The target was the Phage-Barnase-EndoU-ColicinE5/D-RelE like nuclease 3 domain-containing protein from Bacillaceae.

Target sequence: MENKYGENEYIFTTTDPIGREIRLKSSTFYKHITGGDHERTEFIGEEETIKKVIEDPKYILPDDPFDSSNTRERYIDLIDLRSFNTLKVLVVIVDHGTNDYGDIVTIMAKSRLNQESIKGGAVYVRTNKTRS

Starting minibinder sequence: DFFDFFTKEEVEMYNFLSASNDPELFDYYMQYDLLMEVRYRNYLRGAPKEADKEAKKQLKKIIKKVKKYVKKQNQ

In silico complex, binder last:
Amino acid sequence: MENKYGENEYIFTTTDPIGREIRLKSSTFYKHITGGDHERTEFIGEEETIKKVIEDPKYILPDDPFDSSNTRERYIDLIDLRSFNTLKVLVVIVDHGTNDYGDIVTIMAKSRLNQESIKGGAVYVRTNKTRS
Amino acid sequence: DFFDFFTKEEVEMYNFLSASNDPELFDYYMQYDLLMEVRYRNYLRGAPKEADKEAKKQLKKIIKKVKKYVKKQNQ
Repeated sequence: MENKYGENEYIFTTTDPIGREIRLKSSTFYKHITGGDHERTEFIGEEETIKKVIEDPKYILPDDPFDSSNTRERYIDLIDLRSFNTLKVLVVIVDHGTNDYGDIVTIMAKSRLNQESIKGGAVYVRTNKTRS
Repeated sequence: DFFDFFTKEEVEMYNFLSASNDPELFDYYMQYDLLMEVRYRNYLRGAPKEADKEAKKQLKKIIKKVKKYVKKQNQ
């Protein structure tokens, strides 16, 4: 899908499960993530998938639990990307700065969570509610 | 159902990890919980059995590491 947004326009603005506003800027998605900087073309057309992970993540983790000045957080869930025909761990990096909102900085799809550590705890954990 | 898919040992380890307040065990809990979810979702969608082999192997590794860690803490 072609970029129909101005560089500083937001592709979406949504709310995470704690009530914080999270935004995805057009330049971040088209220039940085899917464009020339990272060329992660697997995310083309997956804007709604990214939005849903922000709204209902499995985990929200501090980006670096040993650096209290780090304002970045990782939103993590399992997703099924159209281009892979397999489950991937989506990691969405959000920077809140000193604000009550956050901007998505980058997005990665990983096959495993083996490099995600949270010895300092989680910001948010989605509960497995019931067996059924 | 989710927990019925797993063995008794696998569910008992999940319950142990989920109830712990130990920050070291929380890291294992997250990895374990995510691997369980991967295995269950792959089962529901009929994924190839090779996908389950690796996740099952990783669950066994975590069980071993957690048991070793708990034993060391009790010394």

All structures and changes in binding described here were computed predictions, not measurements.

The first trial changed binder glutamine 31 to alanine, in helix 2, where the glutamine had no consistent contact with the target. In this variant, predicted recognition was essentially intact. Ala31 rested against target Gln115, and contacts elsewhere came and went, suggesting that the glutamine side chain was dispensable. The starting design remained the parent sequence, the best so far and the basis for the next substitution.

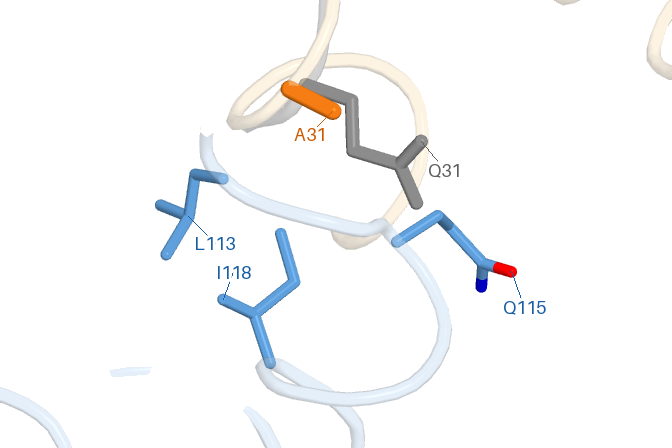
Glutamine 31 (gray) to alanine (orange), with target Leu113, Gln115 and Ile118 in blue. Each close-up shows one of several predicted models, with close polar atoms joined by dashes; the description keeps to bonds found in a majority of the models.

Next came tyrosine 29 to phenylalanine, at a helix 2 residue that grazed target Tyr59. The prediction was that, should this substitution be made, recognition would continue much as before. Phe29 only brushed target Val125, so the hydroxyl apparently contributed little in this setting. Tyrosine was retained.

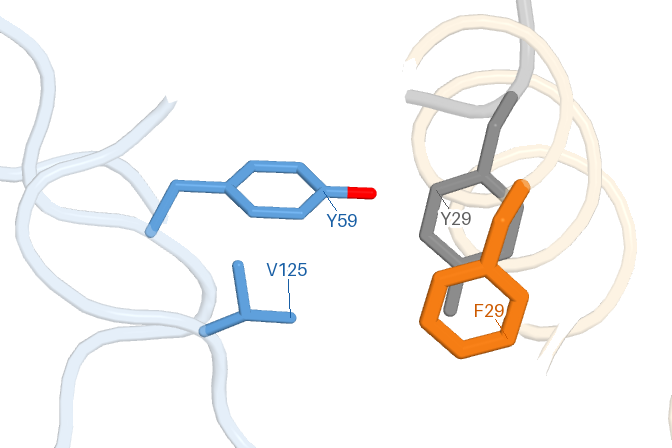
Tyrosine 29 to phenylalanine, with target Tyr59 and Val125.

The third trial changed glutamate 37 to asparagine, where helix 2 lay against target Leu78. What happened to predicted binding was that it went down. The variant could not be placed reliably on the target and was dropped. Asparagine is shorter and neutral, so the glutamate's reach or charge may have mattered.

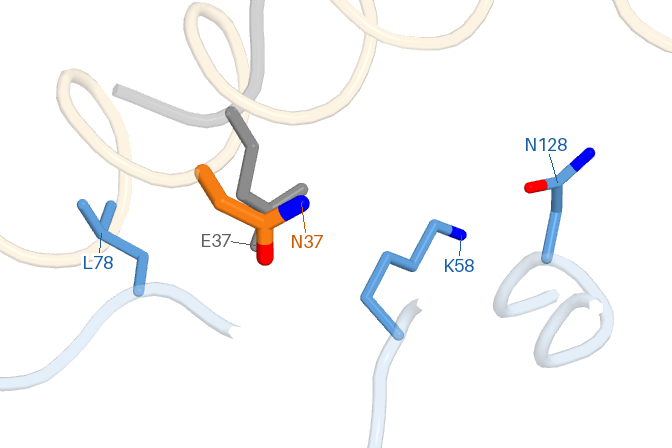
Glutamate 37 to asparagine, with target Lys58, Leu78 and Asn128.

In the binder's opening loop, aspartate 1 to tryptophan replaced a residue that skimmed target Arg131 and Ser132. When it came to this substitution, modelled binding stayed about where it was. Trp1 leaned on Ser132 and hydrogen-bonded to its backbone, but contacts between two chain ends, which are often mobile, may be worth little. Aspartate stayed.

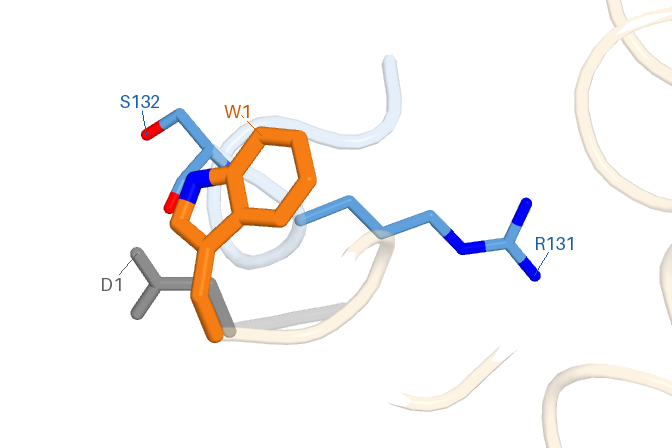
Aspartate 1 to tryptophan, with target Arg131 and Ser132.

Methionine 30 to glutamate altered a helix 2 side chain nestled against target Tyr59, Leu61 and Ile118. The computed effect on binding was unfavorable. No dependable arrangement of the complex emerged, and methionine was kept. This patch probably needed nonpolar bulk, and a carboxylate is costly to strip of water without a polar partner.

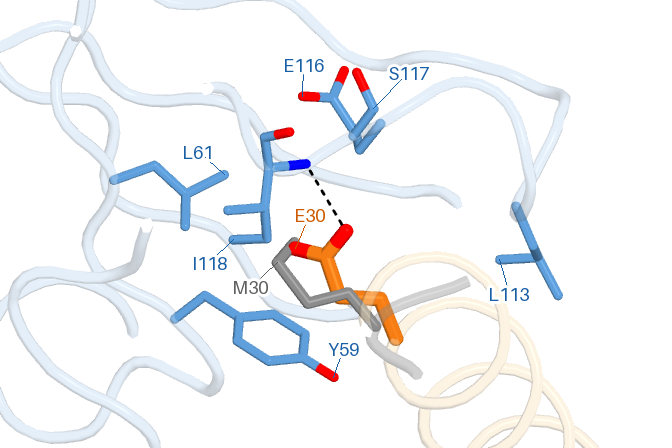
Methionine 30 to glutamate, with target Tyr59, Leu61 and Ile118.

The sixth trial changed phenylalanine 3 to tyrosine, in the opening loop, where the ring lay against target Arg131. Following this substitution, the modelled complex was about equally stable. Tyr3 held no persistent contact with the target, which suggested that the original contact was not essential. The parent sequence was unchanged.

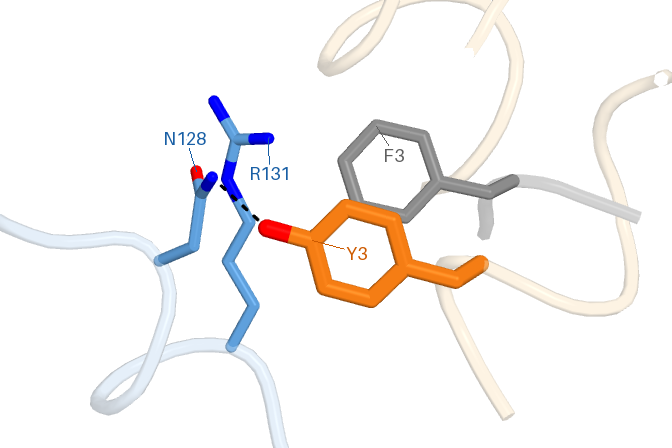
Phenylalanine 3 to tyrosine, with target Asn128 and Arg131.

Arginine 45 to lysine modified the helix 2 residue that formed a salt bridge with target Asp80. In the lysine variant, predicted recognition was better, and it became the parent sequence. Lys45 preserved the bridge. Binder Asp33 gained a salt bridge with target Arg131 and binder Gln58 met target Arg112, while binder Arg41 let go of target Leu78. The smaller charged group may have let the binder settle differently.

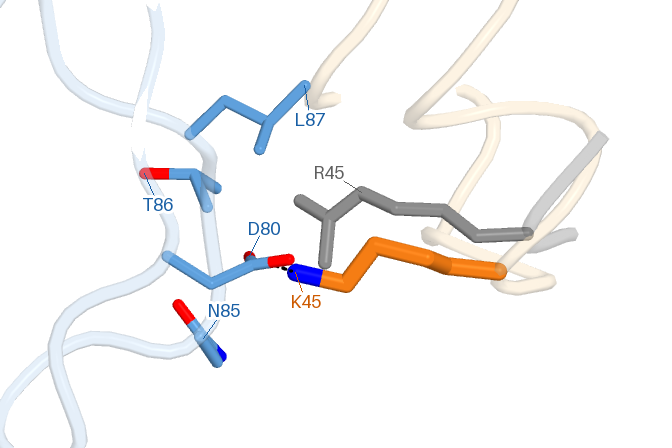
Arginine 45 to lysine, with target Asp80, Asn85 and Leu87.

The eighth trial changed tyrosine 40 to leucine, at a helix 2 position that scarcely reached target Ser132. Should this be done, the prediction ran, recognition would improve, so Leu40 was carried forward with Lys45. The leucine had no regular partner on the target, and the contacts did not explain the gain.

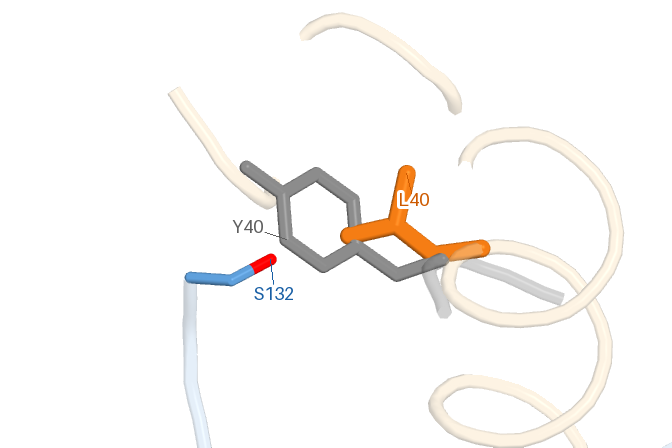
Tyrosine 40 to leucine, with target Ser132.

Glutamate 37 to leucine returned to the helix 2 residue beside target Leu78. What predicted binding did was fall steeply. No trustworthy bound structure was found, and the variant was discarded. Leucine might have seemed a natural partner for another leucine, but like asparagine it removed a negative charge that the site may have required.

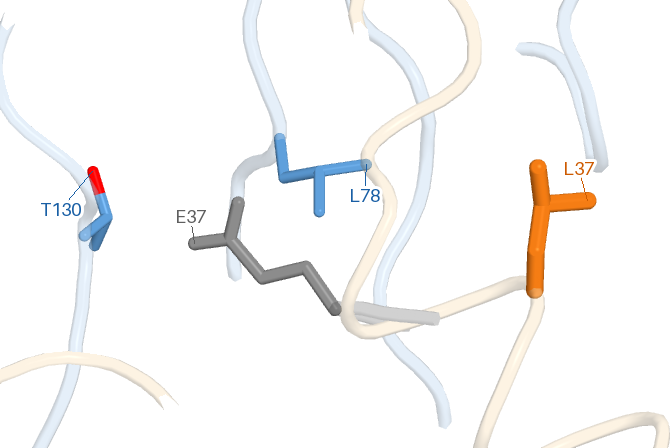
Glutamate 37 to leucine, overlaid on the earlier design's pose, with target Leu78 and Thr130.

The tenth trial changed the same glutamate 37 to proline, again at the contact with target Leu78. As for this substitution, modelled binding got far worse. The binder's placement was uncertain, and glutamate stayed. Besides removing the charge, proline lacks a backbone amide hydrogen and probably disturbed helix 2.

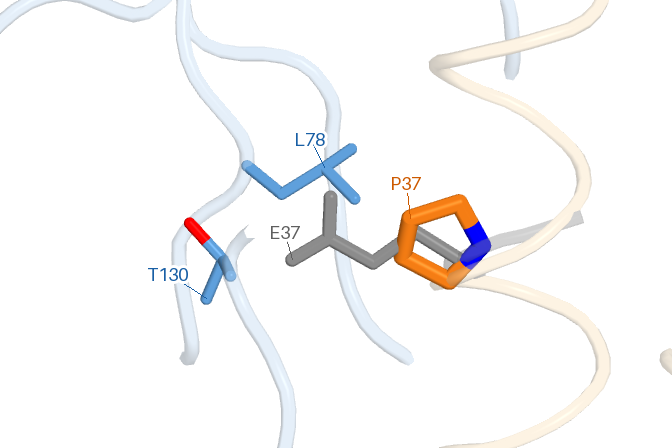
Glutamate 37 to proline, overlaid on the earlier design's pose, with target Leu78 and Thr130.

Methionine 30 to alanine shortened the helix 2 side chain that now rested on target Tyr59 and Leu61. Its predicted effect on binding was strongly unfavorable, and it was not adopted. Ala30 still touched Tyr59 but no longer reached Leu61. Together with the glutamate result at this position, this suggested that the patch needed both size and nonpolar character.

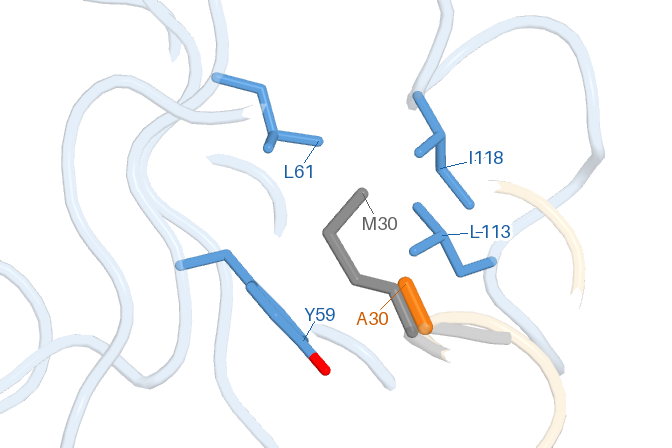
Methionine 30 to alanine, with target Tyr59, Leu61, Leu113 and Ile118.

The twelfth trial changed valine 38 to methionine, at another helix 2 contact with target Leu78. Following this substitution, the complex was predicted to be more stable, and Met38 joined the parent sequence. It kept the Leu78 contact, while neighboring binder Glu37 gained a salt bridge with target Lys58. The longer, flexible side chain may have fitted the nonpolar surface in a way that brought those charges together.

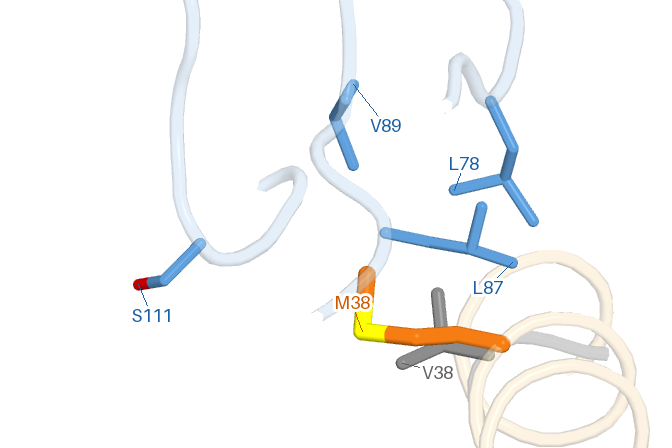
Valine 38 to methionine, with target Leu78, Leu87 and Val89.

Leucine 35 to glutamate replaced a helix 2 residue in glancing contact with target Arg112. In this variant, computed recognition was better, and Glu35 was carried forward. It formed a salt bridge with Arg112, a likely source of the gain. Binder Phe3 also met target Arg131, and hydrogen bonds appeared from binder Tyr29 to target Asn128 and from the binder's Met30 backbone to target Tyr59. Binder Asp33 lost its hydrogen bond to that tyrosine, and binder Gln31 left target Ile118.

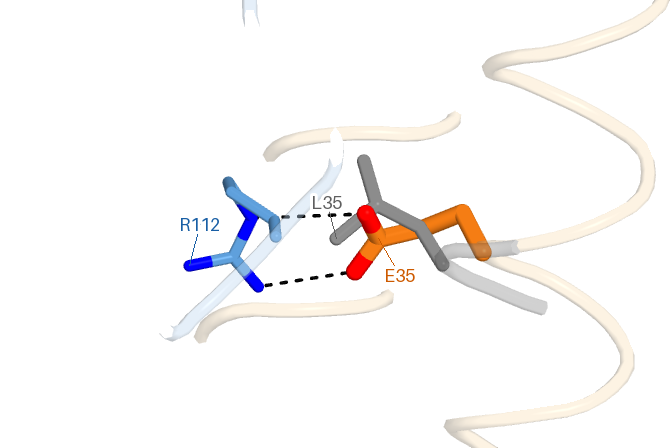
Leucine 35 to glutamate, with target Arg112.

In binder helix 3, glutamine 58 to tryptophan enlarged a residue lying against target Arg112. Were this substitution made, recognition was expected to continue roughly unaltered. Trp58 lay against the same arginine, while binder Leu34 lost contact with target Lys58. The large ring found no new partner, perhaps explaining the lack of benefit, and glutamine was retained.

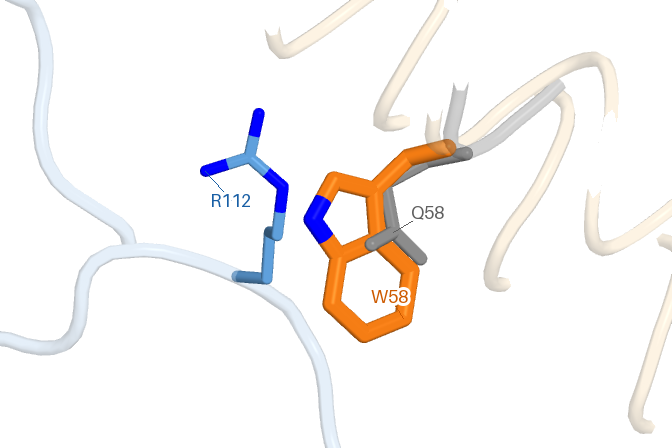
Glutamine 58 to tryptophan, with target Arg112.

Glutamate 54 to lysine reversed a charge in helix 3. The glutamate had formed a salt bridge with target Arg112 in the starting design but by now hardly touched it. What happened to predicted binding was that it more or less stayed put. Lys54 likewise only grazed Arg112, probably too loosely for its charge to matter, and binder Gln31 picked up a contact with target Asn114. The parent sequence stood.

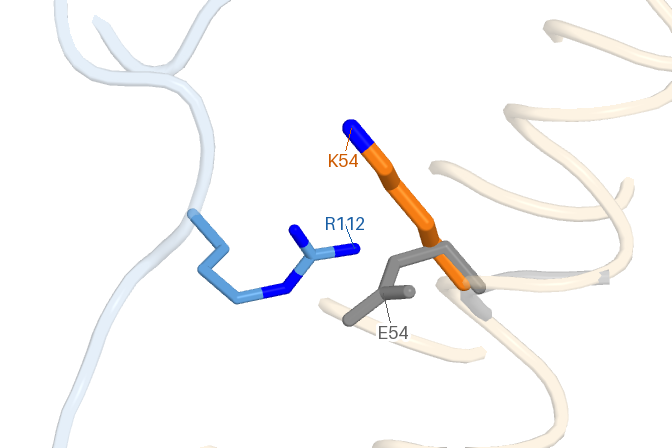
Glutamate 54 to lysine, with target Arg112.

Proline 23 to aspartate changed a residue early in helix 2 that sat against target Lys119. When it came to this substitution, predicted binding got much worse. No reliable complex was obtained, so proline was kept. Although aspartate might have paired with the lysine, the proline's ring or its rigid backbone may have been needed to position this end of the helix.

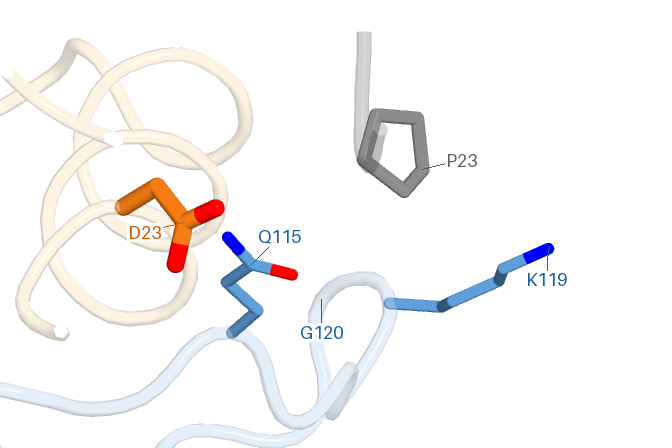
Proline 23 to aspartate, overlaid on the earlier design's pose, with target Gln115, Lys119 and Gly120.

The best design overall combined arginine 45 to lysine, tyrosine 40 to leucine, valine 38 to methionine and leucine 35 to glutamate. It was predicted to bind far better than the starting design, and its interface was modelled with confidence.

Final minibinder sequence: DFFDFFTKEEVEMYNFLSASNDPELFDYYMQYDLEMEMRLRNYLKGAPKEADKEAKKQLKKIIKKVKKYVKKQNQ

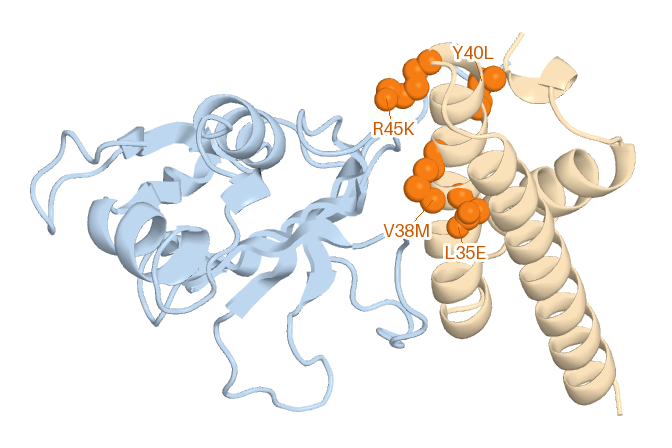
The whole final complex, with the target pale blue, the binder pale orange and the side chains that differ from the start as orange spheres.

The predictions favored a binder that used helix 2 to cover the target's nonpolar strand residues. Binder position 30 called for a long nonpolar side chain against target Tyr59, Leu61 and Ile118, and position 38 did better with methionine than valine against target Leu78. Binder Phe26 and Leu34 extended this surface, although neither was varied.

Around that core, the predictions favored complementary charges: binder Glu35 facing target Arg112, binder Glu37 facing target Lys58 and Arg131, and lysine in preference to arginine at binder position 45, facing target Asp80. Binder Glu24 and Asp33 made further salt bridges but went untested. Leucine was preferred to tyrosine at binder position 40 for no evident reason, while the substitutions tried at 1, 3, 29, 31, 54 and 58 made little difference. The changes to avoid, as modelled, were shrinking or charging the binder's Met30, replacing its Glu37 with a neutral residue, and trading its Pro23 for aspartate.